# Side-chain swaps in a minibinder against a Gigaspora Sel1 repeat protein

A site built from short helices and loops poses a mixed chemical problem. A binder has to cover nonpolar side chains while compensating any charged or polar group that it strips of water. Here the target was a Sel1 repeat protein from Gigaspora, possibly a single domain of it, and the binder was a three-helix design of 74 residues.

Target sequence: MGNAAETCNVGNCYYYGIGVERDLCKAFAYYQKPAEMGDAAGTCNVGFCYNYGVGVETNMRKAHMYYQKAAKMGDIFALVGYCYENKIGVKKNGRKAFEYYQKSADIGEVQGTNNAGRCYENGIGVERDIHIYKAFEYYKKSAGMGYAMGVYNVGYYYHYGNGVKKNERKAFKYYKQSAEMGYADGMYCVGEFYQKGLTVEKNIEVI

Starting binder: MLNIEFVRKQLDKLNEQVKKEFPDEEEAEEIFEEYMIEFLVAYKELPEDMPEEEKEKKMQKLFNKYIKEVKESR

The two are predicted to dock like this:
Amino acid sequence: MGNAAETCNVGNCYYYGIGVERDLCKAFAYYQKPAEMGDAAGTCNVGFCYNYGVGVETNMRKAHMYYQKAAKMGDIFALVGYCYENKIGVKKNGRKAFEYYQKSADIGEVQGTNNAGRCYENGIGVERDIHIYKAFEYYKKSAGMGYAMGVYNVGYYYHYGNGVKKNERKAFKYYKQSAEMGYADGMYCVGEFYQKGLTVEKNIEVI
Amino acid sequence: MLNIEFVRKQLDKLNEQVKKEFPDEEEAEEIFEEYMIEFLVAYKELPEDMPEEEKEKKMQKLFNKYIKEVKESR
């Protein structure tokens, strides 16, 4: 397969001008190689290039085609991670589970992003001691992508001050959002806040 | 839609077949990991209402083709 990740990193250097003079045609060429080898990140980068005219003429049909191909691979990586975490067809392997969840997250797939955060929280394939701030970062990312469990997790972290300053107003906001998305744990937490009188109406937003 | 029970059954079965074809444990693990990705790609594209027996047949056919190609690349 060659080192597709390294090739994409070189493309990024030319795109941003990091350590080299910025050159969008070279950026595209370095993304195209891993895409031709079936690498999902490279495929996504080629889609980006056609979408924004990076080193090539814009072509929205090709952009959409490459983005769809990459999205399918992001789903597959999340499933592979799940297989390693849950011993499906393979020996259980937390390191490989995290590696594949991370690959999925790097493409912007929501379940892999949330599961990478869960790996940090529970020490699955990663050092647990860096855990809480990294988990919160990933949960915020998955929440921003519209993943209801991620939204709930952000609320939970604000509720108890995990990796962030405790903020019951923000906790309620996120719990309510997750509840509106149909997530049962969010619904329960919203109910607890109403029962205790801990609603947004009692507190003016601070942060 | 993913049927976890079906996926587990098929991947366990195919992993055992890879181990029989490639006795070196490390080599077999690398070969199977690459195939597992191809399996999941192909499986997700199968019609949801296809009978499981037919899905098994298509997945076995894909596996046989893959193993043949791996052996020929040596």

All structures and binding outcomes below were computed, and none was measured. Each step applied several swaps to the best binder so far, called the baseline, and was judged against it.

## Step 1: D12T + E33W

The starting design had no reliable placement on the target, so no partners could be assigned to its D12 in helix 1 or E33 in helix 2. Replacing these acids with threonine and tryptophan was predicted to impair binding. The variant was also unplaced, leaving no contacts to explain the result.

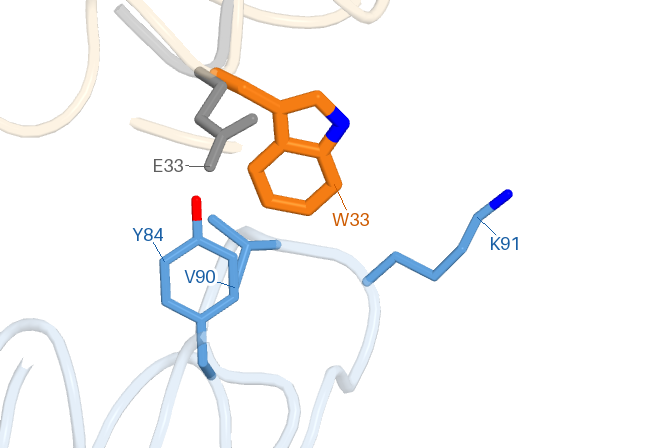
E33W near target Y84, V90 and K91, with the old binder overlaid on the new pose, the old side chain gray, the new one orange and target residues blue. Each close-up shows one of several predicted models, with close polar atoms joined by dashes; the text follows the consensus of the predictions, so the two can differ.

## Step 2: N15Y + L40G + V41F

Aromatic rings replaced the binder's N15 in helix 1 and V41 in helix 2, while L40 lost its side chain. None had known partners. Computed binding went down, and the pose remained uncertain. Glycine tends to destabilize helices, which may have contributed.

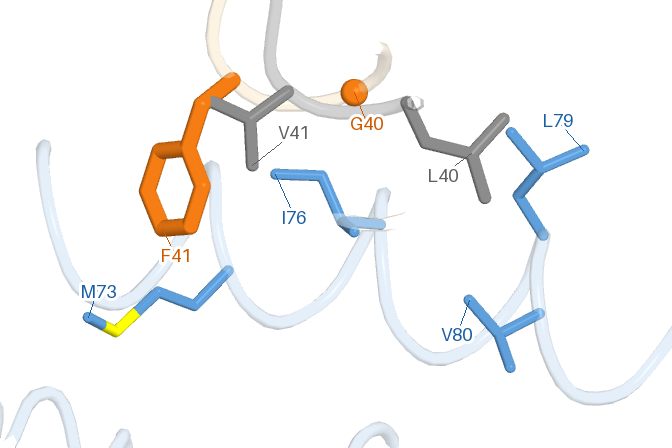
V41F and L40G with target M73, I76, L79 and V80.

## Step 3: M36Y + I37M

Two nonpolar neighbors in helix 2, both without assignable contacts, became a bulkier tyrosine and a more flexible methionine. The result was a poorer predicted binder. With no dependable pose before or after, the cause stayed open.

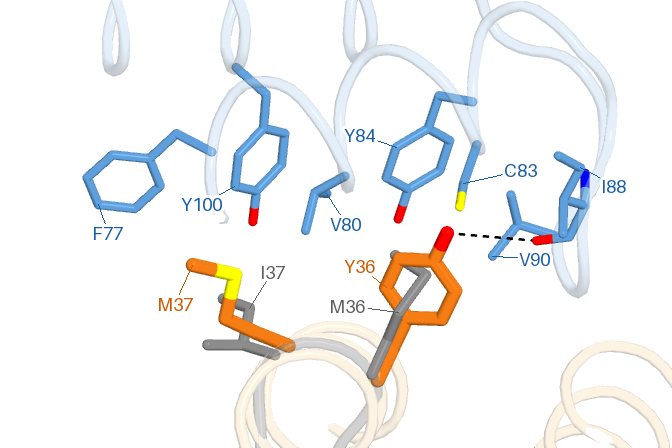
M36Y and I37M near target V80, C83, Y84 and Y100, with the old binder overlaid on the new pose.

## Step 4: I4T + D12R + M36L

Still on the unplaced starting binder, these swaps made position 4 more polar, reversed the charge at 12 and put a branched side chain at 36. Together they were predicted to be tolerated. No clear binding mode emerged, and the baseline stayed as it was.

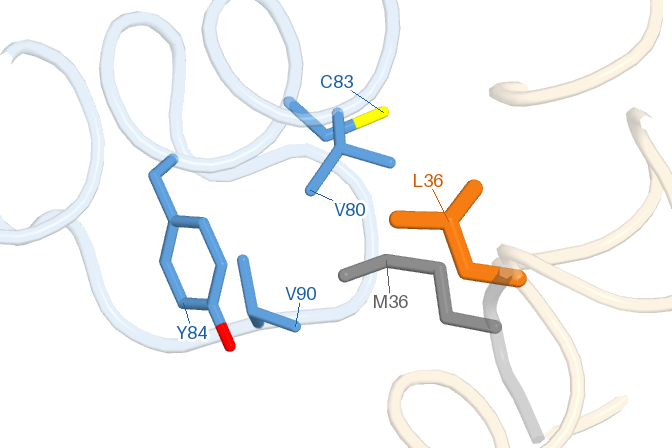
M36L with target V80, C83, Y84 and V90.

## Step 5: L11I + I37L + L40I

Leucine and isoleucine were interchanged at three binder positions with no established partners. The variant underperformed in silico and again lacked a settled pose. These isomers branch at different carbons, so altered packing within the binder was one possible cause.

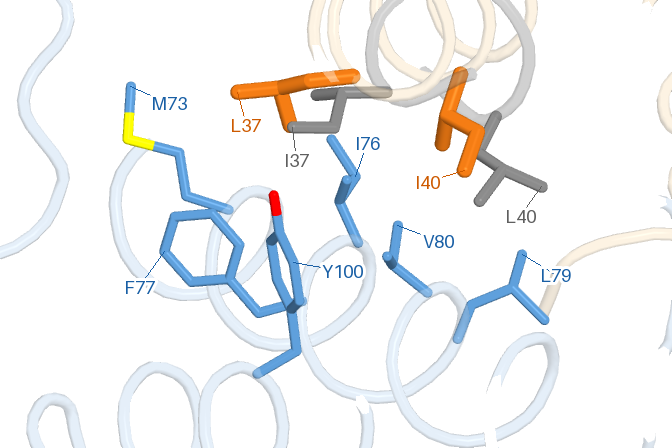
L40I and I37L with target I76, F77, L79, V80 and Y100.

## Step 6: I4W + K65D

The binder's I4, early in helix 1, became tryptophan, and K65 in helix 3 became aspartate. Neither old residue had defined contacts. The pair was predicted to improve binding and became the baseline.

The binder now adopted a credible pose, with W4 against target L79, Y82, C83 and I88. D65 had no consistent partner. A broad indole ring suits such a mostly nonpolar patch and may have helped seat the binder, although the two swaps were not tested apart.

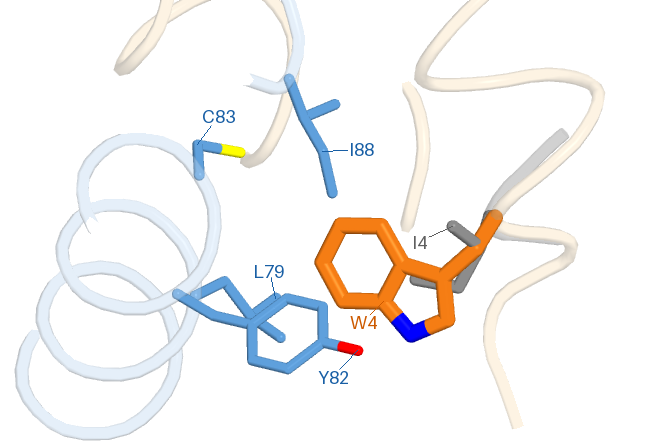
I4W with target L79, Y82, C83 and I88.

## Step 7: Q10N + S73A

Neither Q10 in helix 1 nor S73 in helix 3 made lasting contact with the target. Shortening the first and removing the hydroxyl from the second gave a poorer predicted binder, which was dropped. The pose became uncertain, for reasons the contacts did not reveal.

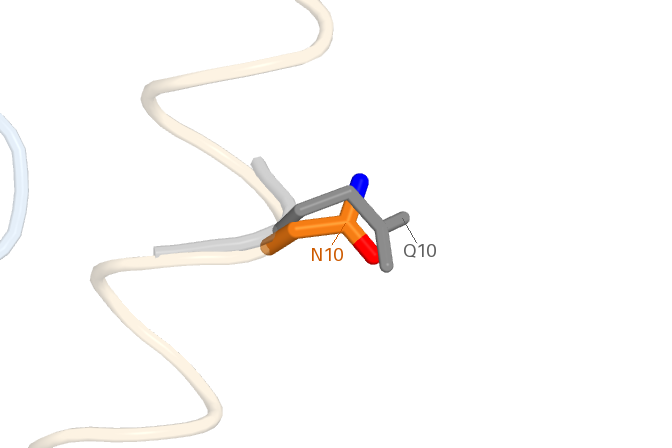
Q10N, with no target residue near enough to draw.

## Step 8: E29Q + E33L

These swaps removed two negative charges from helix 2. The binder's E29 only grazed target K91, but E33 lay against target Y84, K96 and Y100, forming a salt bridge with K96 and a hydrogen bond with Y100. Computed binding went down sharply, and the baseline was kept.

The variant had no reliable pose. Leucine can neither pair with a lysine's charge nor accept a hydrogen bond through its side chain, so losing E33 was the likelier cause, though E29Q may have shared in it.

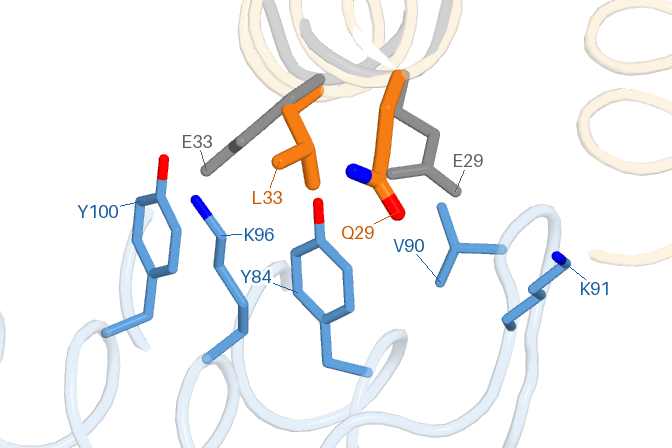
E33L and E29Q near target Y84, K91, K96 and Y100, with the variant overlaid on the earlier pose.

## Step 9: Q10N + E69S

Q10N returned, this time with serine replacing E69 in helix 3. Neither original residue engaged the target steadily. Computed binding was about unchanged, the new residues found no partners, and the pair was not kept. Q10N was therefore not harmful in every combination.

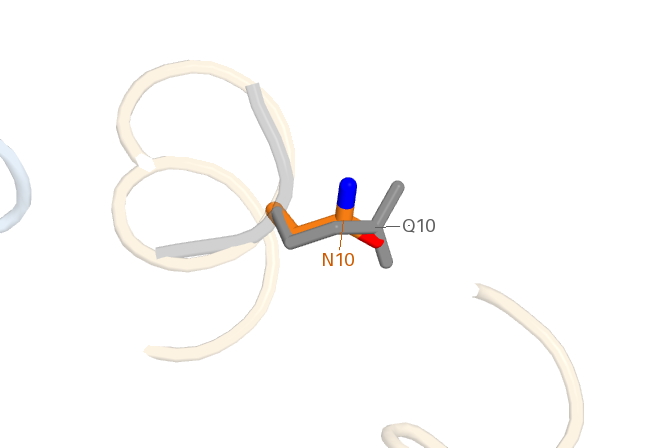
Q10N, without any target residue in drawing range.

## Step 10: K57A + S73A

Alanine replaced two helix 3 residues that had no regular target contacts. The swaps were predicted to be tolerated but were not adopted. Neither alanine engaged the target. Both swaps from step 7 had now passed in other company, suggesting that the earlier loss reflected their combination or a fragile predicted pose.

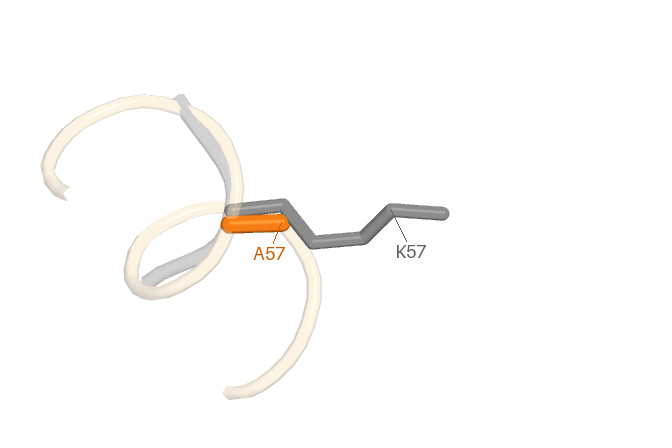
K57A, with no target residue close enough to show.

## Step 11: M36L + V41Q + E69S

In helix 2, M36 rested on target C83, Y84 and V90, and V41 on target I76. The binder's E69 had no steady partner. The triple swap performed about like the baseline in silico and was set aside.

L36 touched target V80 and C83, Q41 stayed on target I76, and S69 remained free. Leucine apparently offered a workable alternative set of nonpolar contacts, while glutamine's methylene groups may have stood in for valine.

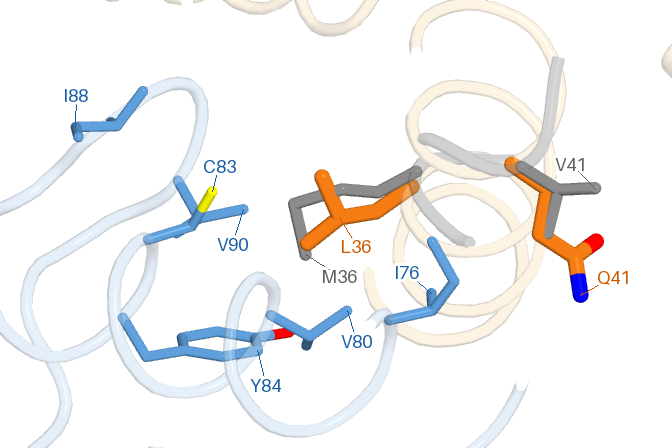
M36L and V41Q with target I76, V80, C83, Y84 and V90.

## Step 12: L11V + E33W

The binder's L11 lightly brushed target C83, I88 and G89, while E33 held its polar links to target K96 and Y100. Substituting valine and tryptophan was predicted to be severely damaging, so the baseline stood.

No dependable pose survived. As with leucine in step 8, nonpolar bulk seemed a poor substitute for the carboxylate at 33, consistent with step 1. The smaller residue at 11 could also have loosened the binder's own packing.

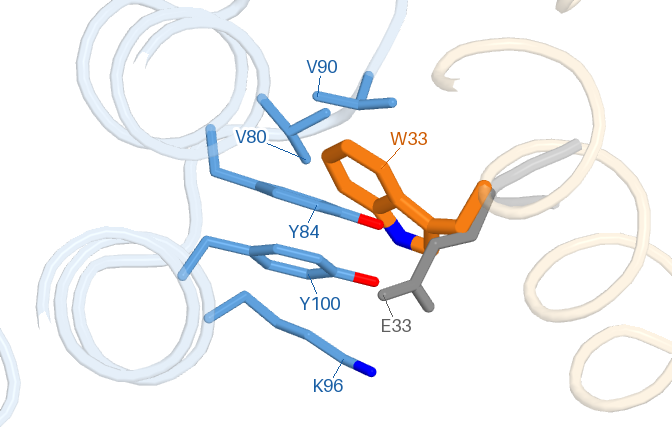
E33W near target Y84, K96 and Y100, with the variant superposed on the earlier pose.

## Step 13: L2I + W4I + L14Y

L2, in the binder's opening loop, touched target L79, and W4 covered target L79, Y82, C83 and I88. L14 in helix 1 had no stable target contact. Computed binding held roughly level after the three swaps, and the baseline was retained.

I2 still met target L79, but I4 only skimmed target Y82 and I88. The binder also lost E25's salt bridge to target K91 and E33's packing against target Y84. These thinner contacts did not explain the level outcome, which showed that tryptophan was dispensable in this combination and cautioned against crediting it alone for step 6.

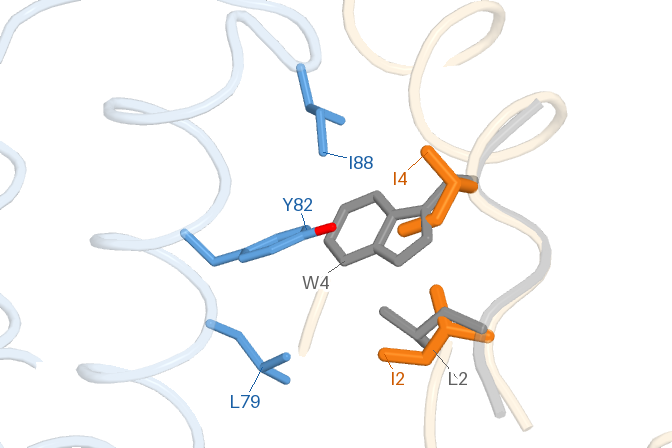
W4I and L2I near target L79, Y82 and I88, with the old binder overlaid on the new pose.

## Step 14: E34V + E38L + E69S

Three binder glutamates without steady target partners were replaced, two in helix 2 by nonpolar residues and one in helix 3 by serine. The variant outperformed the baseline in silico and took its place.

The pose shifted, bringing V34 onto target Y67, L38 onto target C44 and S69 onto target F48. The binder's V41 gained target A40 and C44, and its K44 hydrogen-bonded to the backbone of target G74, while E33 stopped packing against target K96. Carboxylates are costly to bury, so removing them probably let this face approach uncharged surface. E69S had brought no gain in steps 9 and 11, hinting at a role for the helix 2 swaps without isolating either.

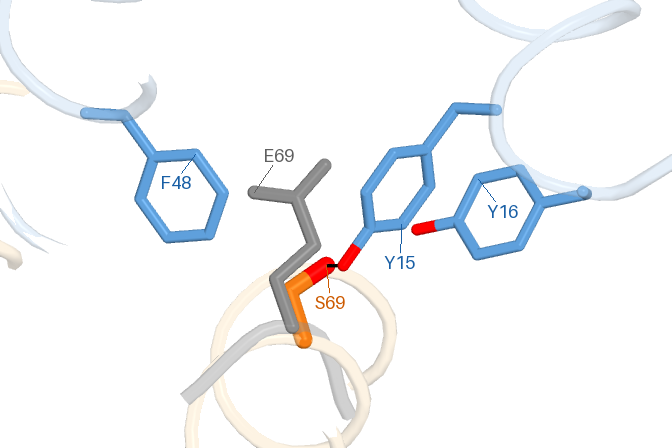
E69S near target Y15, Y16 and F48, with the old binder superposed on the new pose.

## Step 15: L11I + E25K

The binder's L11 made glancing contact with target C83, I88 and G89, and E25 in helix 2 formed a salt bridge with target K91. Changing them to isoleucine and lysine was predicted to impair binding greatly, and both swaps were discarded.

The binder could no longer be placed with confidence. Lysine at 25 plausibly turned attraction to target K91 into repulsion. However, every variant with a beta-branched residue at 11 had fared worse, so L11I remained a suspect too.

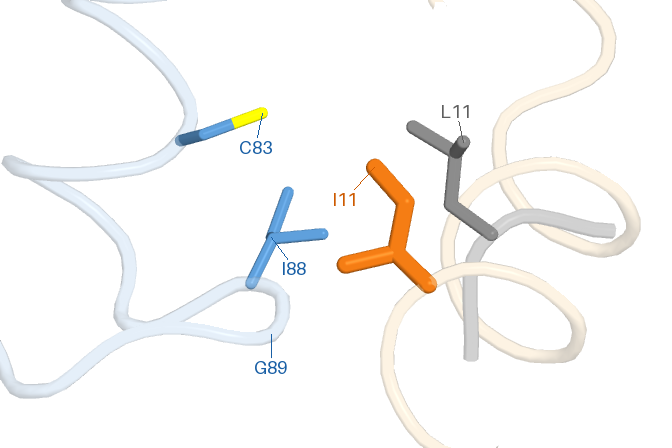
L11I with target C83, I88 and G89.

## Step 16: V41Q + R74Q

The binder's V41 now sat against target A40, A41, C44 and I76, while its terminal R74 had no persistent partner. Glutamine at both positions gave a far better predicted binder, which became the baseline.

Q41 kept contact with target A40 and I76 and added hydrogen bonds to the backbone of target A70 and M73. Q74 remained unengaged. Elsewhere, binder I37 reached target Y100, and L38 reached target A70 and A71. A close approach of like charges, binder E45 and target D39, disappeared, as did L40's contact with target I76 and K44's bond to target G74.

Glutamine probably suited this spot because its stem could pack while its amide reached backbone groups. V41Q had made no such bonds in the neutral step 11, so any benefit seemed to depend on the shifted pose or the accompanying swaps. A contribution from R74Q could not be excluded.

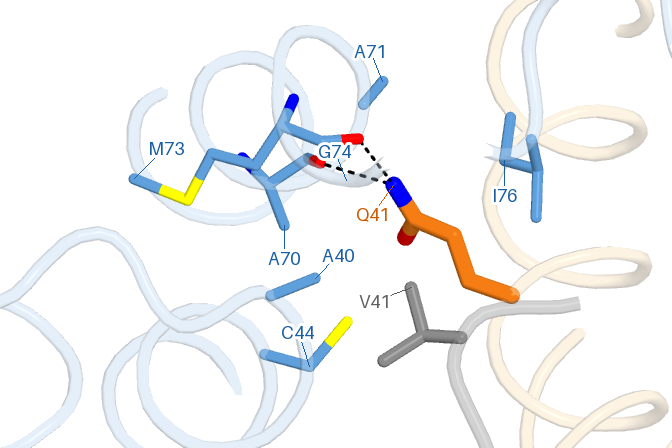
V41Q with target A40, C44, A70, M73 and I76.

## The design with I4W + E34V + E38L + V41Q + K65D + E69S + R74Q

The step 16 design was the best overall and a far better predicted binder than the start, with an interface modelled at moderate confidence.

Final binder: MLNWEFVRKQLDKLNEQVKKEFPDEEEAEEIFEVYMILFLQAYKELPEDMPEEEKEKKMQKLFNDYIKSVKESQ

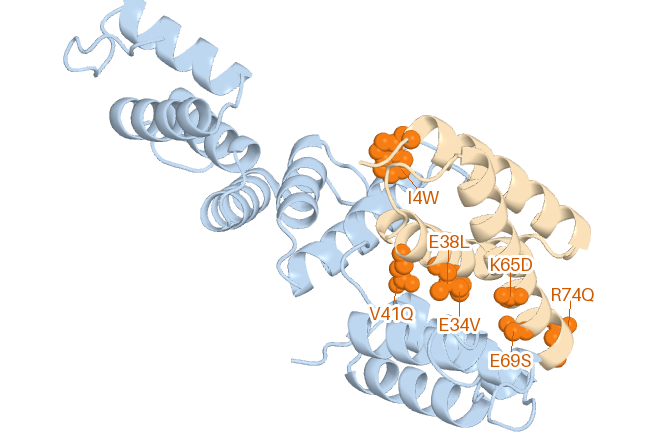
The whole final complex, with the target pale blue, the binder pale orange and side chains that differ from the start as orange spheres.

## What this target wants from a binder

The predictions favored a nonpolar center on binder helix 2: M36 on target C83, Y84 and V90, I37 and L38 around target A71, and L40 on target L79 and V80. Beside it, position 41 suited an amide able to reach the target backbone. Binder L2 and W4 covered the patch around target L79, though tryptophan was not indispensable.

Polar partners framed that center. Binder E25 and E29 paired with target K91, E33 with target K96, Y84 and Y100, and K44 with target D75. Binder R8, D12 and N15 hydrogen-bonded to the target's loop backbone at K87 and G89. Helix 3 also engaged in the final model, with D65 bonding to target N51 and Y52 and the small S69 fitting against target A63, H64 and Y67.

The predictions disfavored combinations with a nonpolar residue at binder position 33, lysine at 25, beta-branching at 11, or glycine or isoleucine at 40, although none was tested alone. They favored keeping acids that faced target lysines and using uncharged side chains at 34, 38 and 69.